The target, the flagellum-specific ATP synthase FliI from Rhodospirillales (possibly a single domain): MNTIEVGQRVKIPVHLLEAPFPDQVLAMIRCGTKDISGVIGKSEVLGLRGNKGFVAGEVLELKGDNVVLRVTKGLSAGTFSRSGKATLPLAWATENLALDDGA

The starting nanobody: QVQLVESGGGSVQAGGSLRLSCAASGSTSSILWMGWYRQAPGKQRELVAAITSNGEINYADFVKGRFTISRDNAKNTVYLQMNSLKPEDTAVYYCKATALDPRIPGTTVHYWGQGTQVTVSS

This is the structural model for those sequences.
């Protein structure tokens, strides 16, 4: 996307790996210096194709060189928080996010 | 880069309870999920319960209602509370962790503990 704005609904590309139970996948946002990942239901994955897909998100805040997104709660896994938020580098988001307008 | 140490196994009579612990150390922030598996003599290792880094919990059908998995994030320790034990629960119980591999982005690595024996006598 050329411009990222608060309130935009977006598709976030994810890499998919095996999860412990068959109705789940391990989803990973590969955004450079830090990957964001979590176990989510297969039903949360848009455009599932092999080991790739998208998850829905919403732009909440632009914060310096980063963008804060609301995401499926399983992807906010990390050290502690289950906030349903992910902080991604703005440069990566500009190059990799797509609008989620039903297409 | 992750080490897993199980404890809490032992012998108990049918109907009894045991609590297994699995302490994780090393690069624990990369752990995506942890789980318990068991292997009885002459049988294949089978998943018992798993807990994800975001707190989602799943159980194998055969242990629902009797076992509870939990996690203490401050100690990086996962527990398996086993109640109403039956002789068929006799097995070696293994802790597993699946983590991101920092050397190969986009991949995972699996770590196993050494196992702890659970014996349930009738």
């Amino acid at each position: 996307m050329n411009t990222i704005e608060v309130g935009q609904r977006v598709k976030i590309p994810v890499h998919l790996l095996e999860a412990p139970f068959p109705d789940q996948v391990l989803a990973m946002i590969r955004c450079g210096t830090k990957d964001i990942s979590g176990v989510i239901g297969k039903s949360e994955v848009l455009g599932l194709r092999g080991n790739k897909g998208f998850v829905a998100g919403e732009v909440l805040e632009l914060k310096g060189d980063n963008v804060v997104l609301r995401v499926t709660k399983g992807l906010s896994a990390g050290t502690f928080s289950r906030s349903g938020k992910a902080t991604l580098p703005l440069a990566w988001a500009t190059e990799n996010l797509a609008l989620d307008d039903g297409a | 880069q992750v080490q897993l140490v199980e404890s809490g196994g032992g012998s108990v009579q049918a109907g009894g309870s045991l609590r297994l612990s699995c302490a994780a150390s090393g690069s624990t922030s990369s752990i995506l999920w942890m789980g318990w598996y068991r292997q009885a003599p002459g049988k294949q290792r089978e998943l018992v319960a798993a807990i994800t880094s975001n707190g989602e919990i799943n159980y194998a059908d055969f242990v629902k209602g009797r076992f509870t998995i939990s996690r203490d994030n401050a100690k990086n320790t996962v527990y398996l509370q086993m109640n109403s034990l039956k002789p068929e629960d006799t097995a070696v119980y293994y802790c597993k962790a699946t983590a991101l591999d920092p050397r190969i982005p986009g991949t995972t690595v699996h770590y196993w503990g050494q196992g702890t024996q659970v014996t349930v006598s009738s």

The site combined a strand surface, including target L17, Q24, L26, M28 and V39, with the target loop E18, A19, P20 and F21. Numbering is sequential along each chain, with no antibody scheme. Every structure and every gain, loss or tie described here was computed rather than measured. Each trial modified the best design so far, the parent sequence, and was compared with it.

## Trial 1: S53D + N54R + N58S

In CDR2, S53 grazed target A77, N54 lay against and hydrogen-bonded to target G74 and R82, and N58 touched target F21 and hydrogen-bonded to Q24. Predicted affinity stayed about level, and the parent was kept. D53 had no stable partner, R54 bonded to the backbone of target S37 and F80, and S58 preserved the old contacts. The new bonds may simply have replaced those lost.

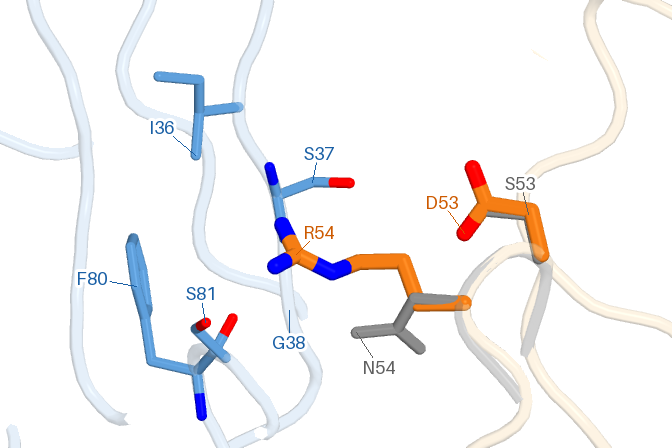
S53D + N54R near target S37 and F80, with the old binder overlaid on the new pose, old side chains gray, new ones orange and target residues blue. Only one of the repeated predictions is pictured each time, with dashes for its possible hydrogen bonds; the text counts only contacts that most of the models share.

## Trial 2: L32W + L100Y

L32 in CDR1 rested on target L26, and L100 in CDR3 on target M28. The pair was predicted to bind worse and was dropped. The variant could not be placed reliably; aromatic rings may have been too bulky for one or both hydrophobic contacts.

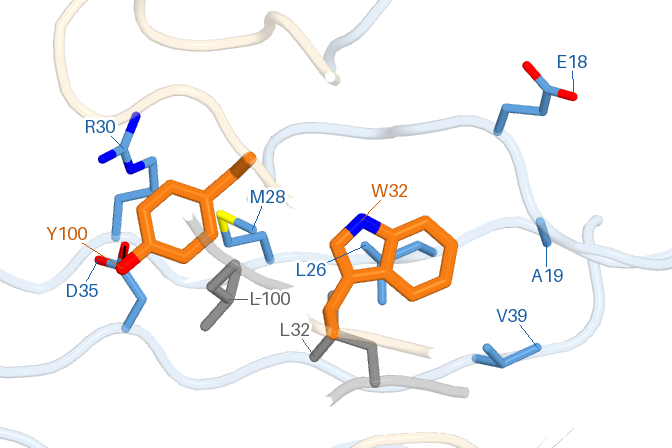
L32W + L100Y with target L26 and M28.

## Trial 3: T52H + L100Y

T52 in CDR2 met target V39, while L100 met target M28. Predicted affinity fell sharply. No dependable pose emerged, but the drop exceeded that of the previous L100Y variant, hinting that a polar ring suited the valine poorly.

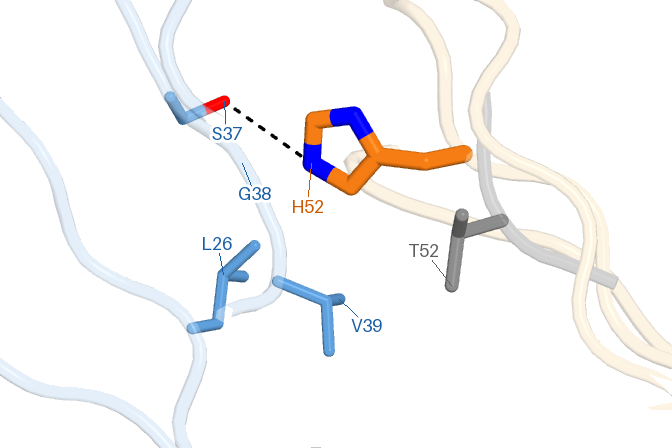
T52H near target S37 and V39.

## Trial 4: L32I + T107W

L32 contacted target L26, and T107 in CDR3 brushed target L17. The calculation disfavored the pair. Its pose was uncertain, so neither the altered branching at 32 nor the bulk at 107 could be singled out.

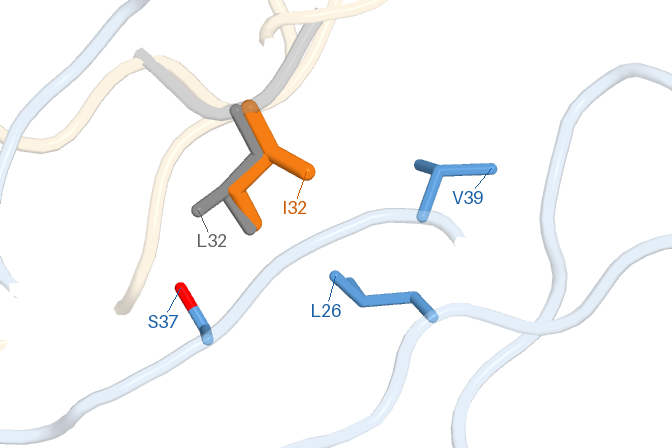
L32I with target L26, S37 and V39.

## Trial 5: N54E + L100V

These substitutions replaced the binder's link to target G74 and R82 and its contact with target M28. They were expected to reduce affinity, and the starting sequence remained the parent. Glutamate might have seemed a good partner for arginine, but no trustworthy pose supported such a pairing.

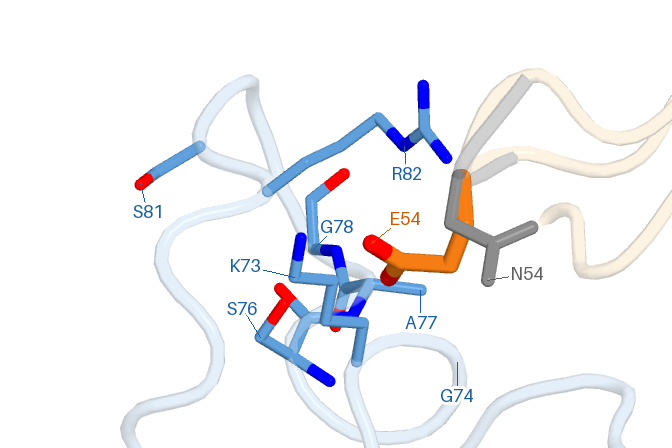
N54E near target G74 and R82, with the variant overlaid on the earlier design's pose.

## Trial 6: N54H + N58F + T108N

N54 bonded to target G74 and R82, N58 met target F21 and Q24, and T108 in CDR3 touched target L17. Predicted affinity rose, and this became the parent sequence.

The pose shifted. H54 hydrogen-bonded to the backbone of target S37, F58 spread across target F21, Q24 and V39, and N108 stayed on target L17. Binder T52 loosened from target V39, but binder W33 gained target A19 and a bond to the E18 backbone, and binder K96 formed a salt bridge with target E18. Better hydrophobic coverage and the new hold on the loop plausibly contributed, though no substitution was isolated.

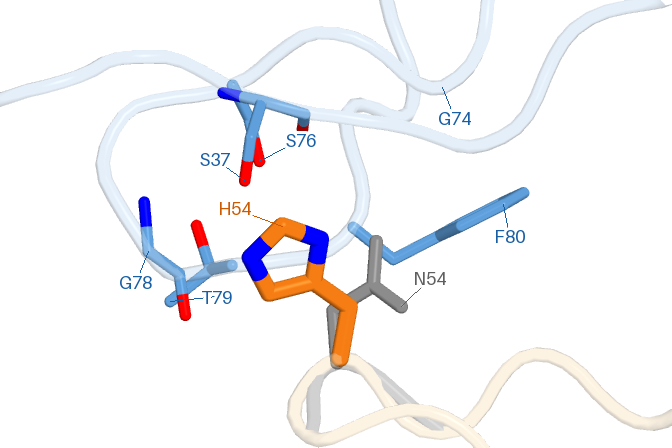
N54H near target S37 and G78, with the old binder overlaid on the new pose.

## Trial 7: Y59L + K96M + P105D

Y59 in CDR2 skimmed target F21; in CDR3, K96 paired with target E18 and P105 skimmed target R30. The changes were predicted to be tolerated, without gain, and were not retained. L59 remained peripheral, M96 lost the salt bridge, and D105 made another with target R30. Binder H54 gained target A77 while binder H110 lost its packing against target E18. One charge pair may have offset the other.

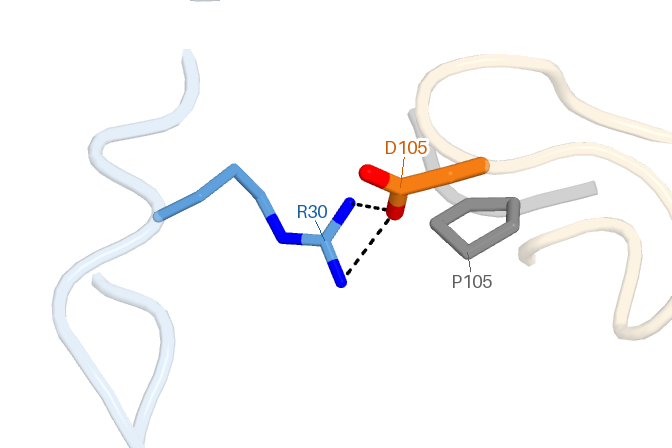
P105D with target R30.

## Trial 8: L100V + G106R

L100 lay against target M28, and G106 in CDR3 lightly touched target H15, L17, R30 and N51. The calculation disfavored this variant. V100 scarcely reached the methionine, while R106 contacted target H15 but approached target K52. Lost packing and repulsion between positive charges were both plausible costs.

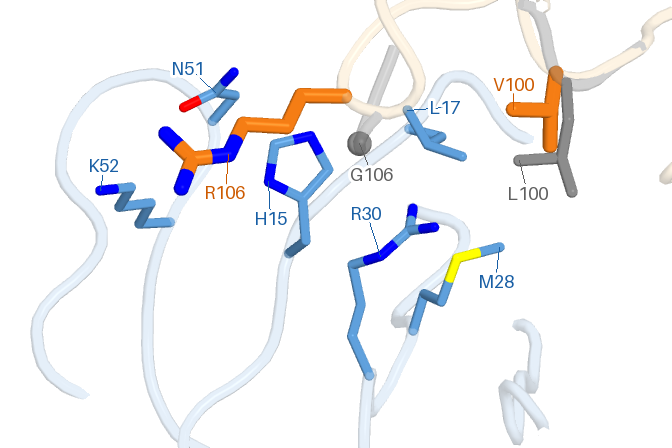
L100V + G106R with target H15, M28 and K52.

## Trial 9: P105I + G106V + T107D

This CDR3 stretch made only glancing contacts with target H15, L17, R30 and N51. Predicted affinity was essentially unchanged, so the parent stood. I105 leaned on target R30 and bonded to it through its own backbone, V106 met target H15, and D107 stayed marginal. Extra contact at this edge apparently offered little net benefit.

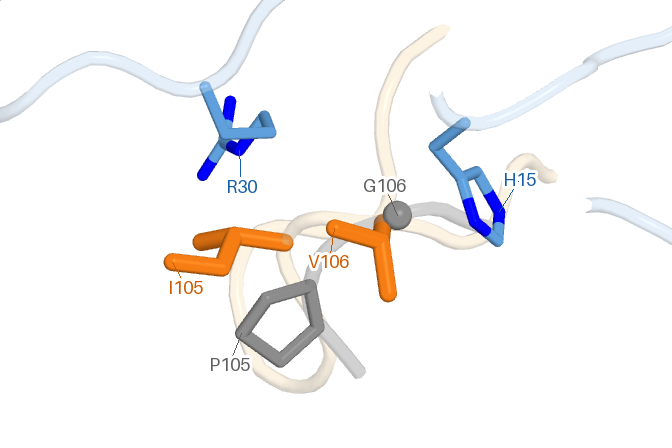
P105I + G106V with target H15 and R30.

## Trial 10: T52I + S53N

T52 now only grazed target V39, and S53 had no lasting target contact. The pair was expected to enhance affinity and was carried forward. I52 fitted against target P20 and V39, whereas N53 still had no partner. A larger, fully nonpolar side chain between two hydrophobic residues was the likelier explanation, although it was not tested alone.

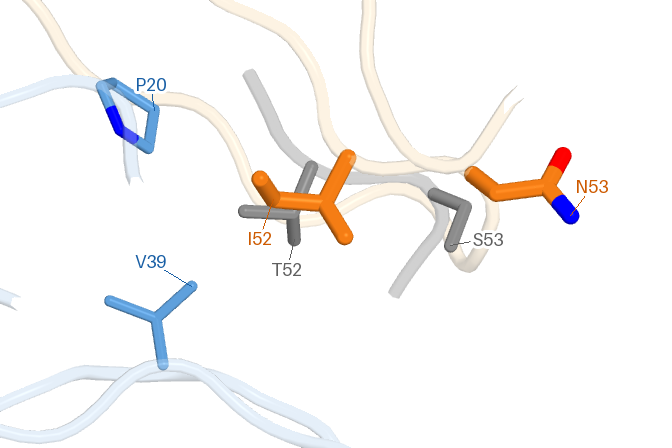
T52I + S53N with target P20 and V39.

## Trial 11: M34T + H110N

M34 in CDR1 had no steady contact with the target, while H110 in CDR3 touched and hydrogen-bonded to target E18. This variant was predicted to bind better and became the parent. T34 remained out of contact, N110 kept the hydrogen bond, and binder N108 gained one to the target E18 backbone. The smaller amide may have let CDR3 settle against the loop, though an indirect effect of T34 was also possible.

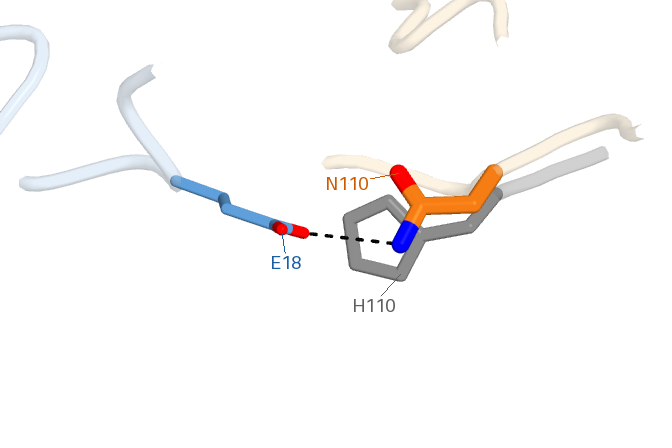
H110N with target E18.

## Trial 12: F58Y + N108Y

F58 covered target F21, Q24 and V39, and N108 touched target L17 and bonded to the E18 backbone. The substitutions were predicted to be severely damaging. Y58 lost target Q24, and Y108 contacted target L17 and E18 without the backbone bond. The added hydroxyl at 58, the missing amide at 108, or both could have been responsible.

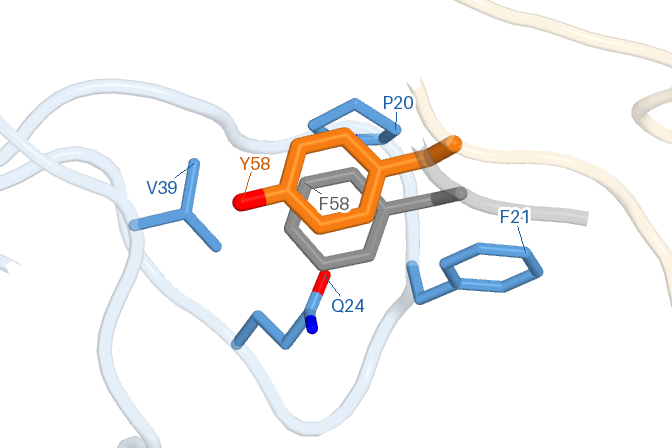
F58Y with target F21, Q24 and V39.

## Trial 13: E56Y + F58V

E56 in CDR2 sat at the fringe of target V39, A77 and G78, and F58 spanned target F21, Q24 and V39. Predicted affinity fell. Y56 reached target T79, while V58 touched target P20 and F21 but gave up Q24 and V39. Valine was probably too short to replace the ring.

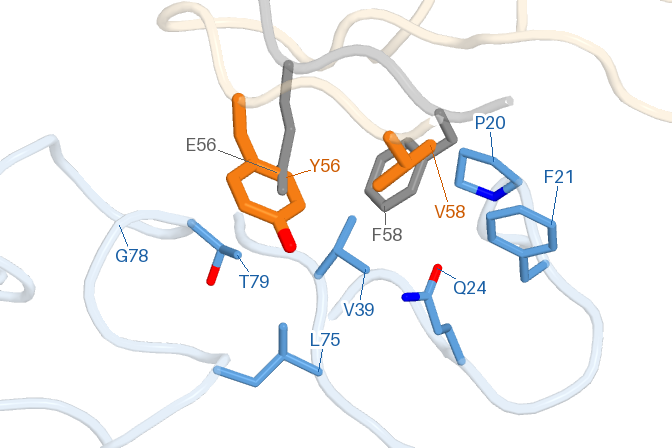
E56Y + F58V with target P20, F21, V39 and T79.

## Trial 14: H54R + E56S + G106S

H54 by now rested on target G78, E56 grazed target V39, A77 and G78, and G106 grazed the area around target H15 and R30. The variant was predicted to bind worse. R54 moved to target T79, S56 lost contact, and S106 hydrogen-bonded to target H15 and R30. The contacts did not clearly explain the loss, which came despite new hydrogen bonds.

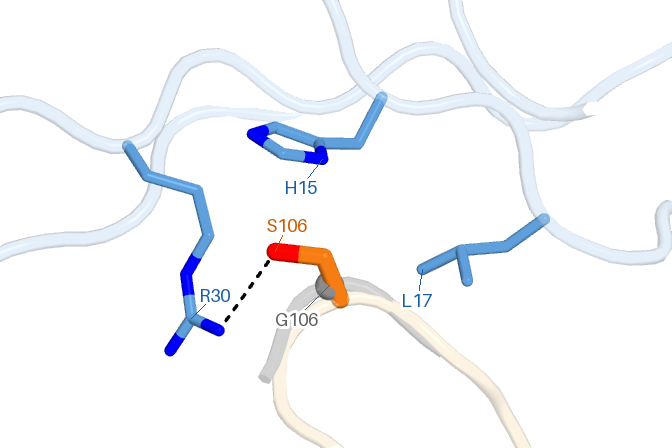
G106S with target H15, L17 and R30.

## Trial 15: K96I + T107I

K96 formed the salt bridge with target E18, and T107 brushed target L17 and N51. Predicted affinity dropped steeply. I96 had no partner and I107 remained marginal. Binder H54 gained target S37, but binder W33 lost its packing against target E18, N110 its bond to that glutamate, and N108 its contact with target L17. Since K96M had been tolerated alongside a replacement salt bridge, the likely cost was this broader, uncompensated loosening.

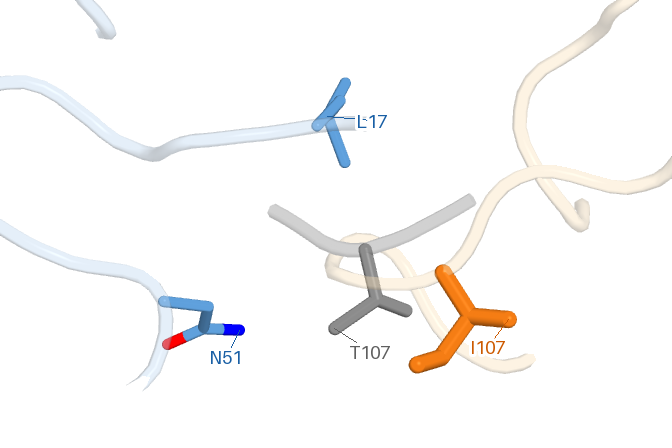
T107I with target L17 and N51.

## Trial 16: W33F + A50F

W33 in CDR1 lay along target E18, A19 and P20 and bonded to the E18 backbone, while A50 in CDR2 touched target P20. The calculation strongly disfavored the pair, and the pose was unreliable. Phenylalanine lacks tryptophan's hydrogen-bond donor, and a ring at 50 may have crowded the proline.

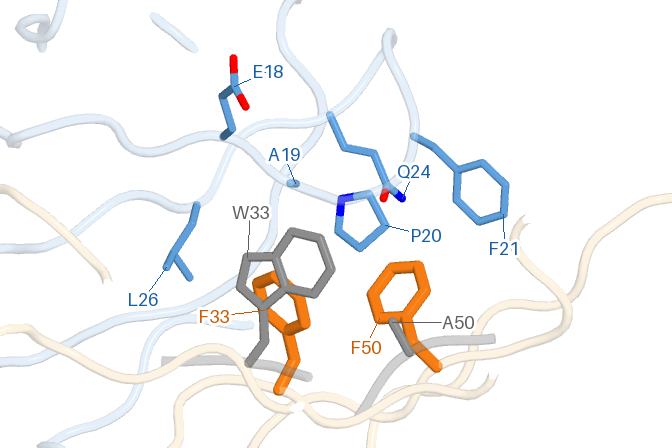
W33F + A50F with target E18, A19, P20 and F21.

## The final design

The best design came from trial 11 and carried M34T + T52I + S53N + N54H + N58F + T108N + H110N. It was predicted to bind far better than the start, with moderate confidence in the modelled interface.

Its sequence: QVQLVESGGGSVQAGGSLRLSCAASGSTSSILWTGWYRQAPGKQRELVAAIINHGEIFYADFVKGRFTISRDNAKNTVYLQMNSLKPEDTAVYYCKATALDPRIPGTNVNYWGQGTQVTVSS

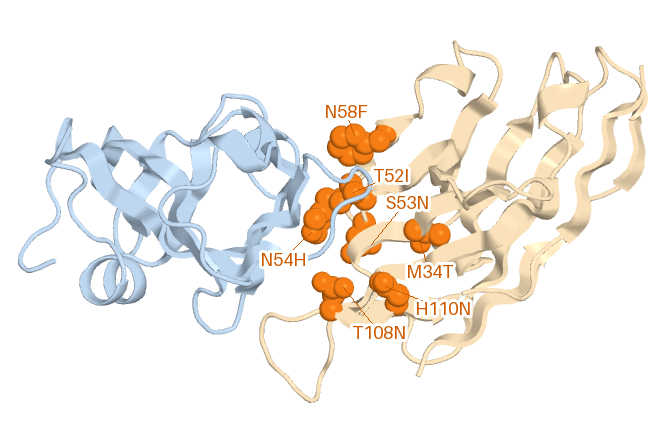
The whole final complex, with the target pale blue, the binder pale orange and side chains that differ from the start as orange spheres.

## What this target wanted

The predictions favored nonpolar coverage of target P20, F21 and V39, supplied by binder I52 and F58 together with framework L47 and the small A50. At target E18 they favored polar partners: binder K96 for the charge, N110 for a hydrogen bond, and W33 and N108 for the backbone. Binder L32 and L100 covered target L26 and M28, and every variant replacing either was predicted to bind worse.

Disfavored designs included those with rings at binder 50, 52 or 100, tyrosine or valine at 58, a positive charge near target K52, or a weakened network around target E18. Added contacts from binder 105–107 brought no net predicted gain. Because substitutions were always combined, these preferences remained inferences about individual positions.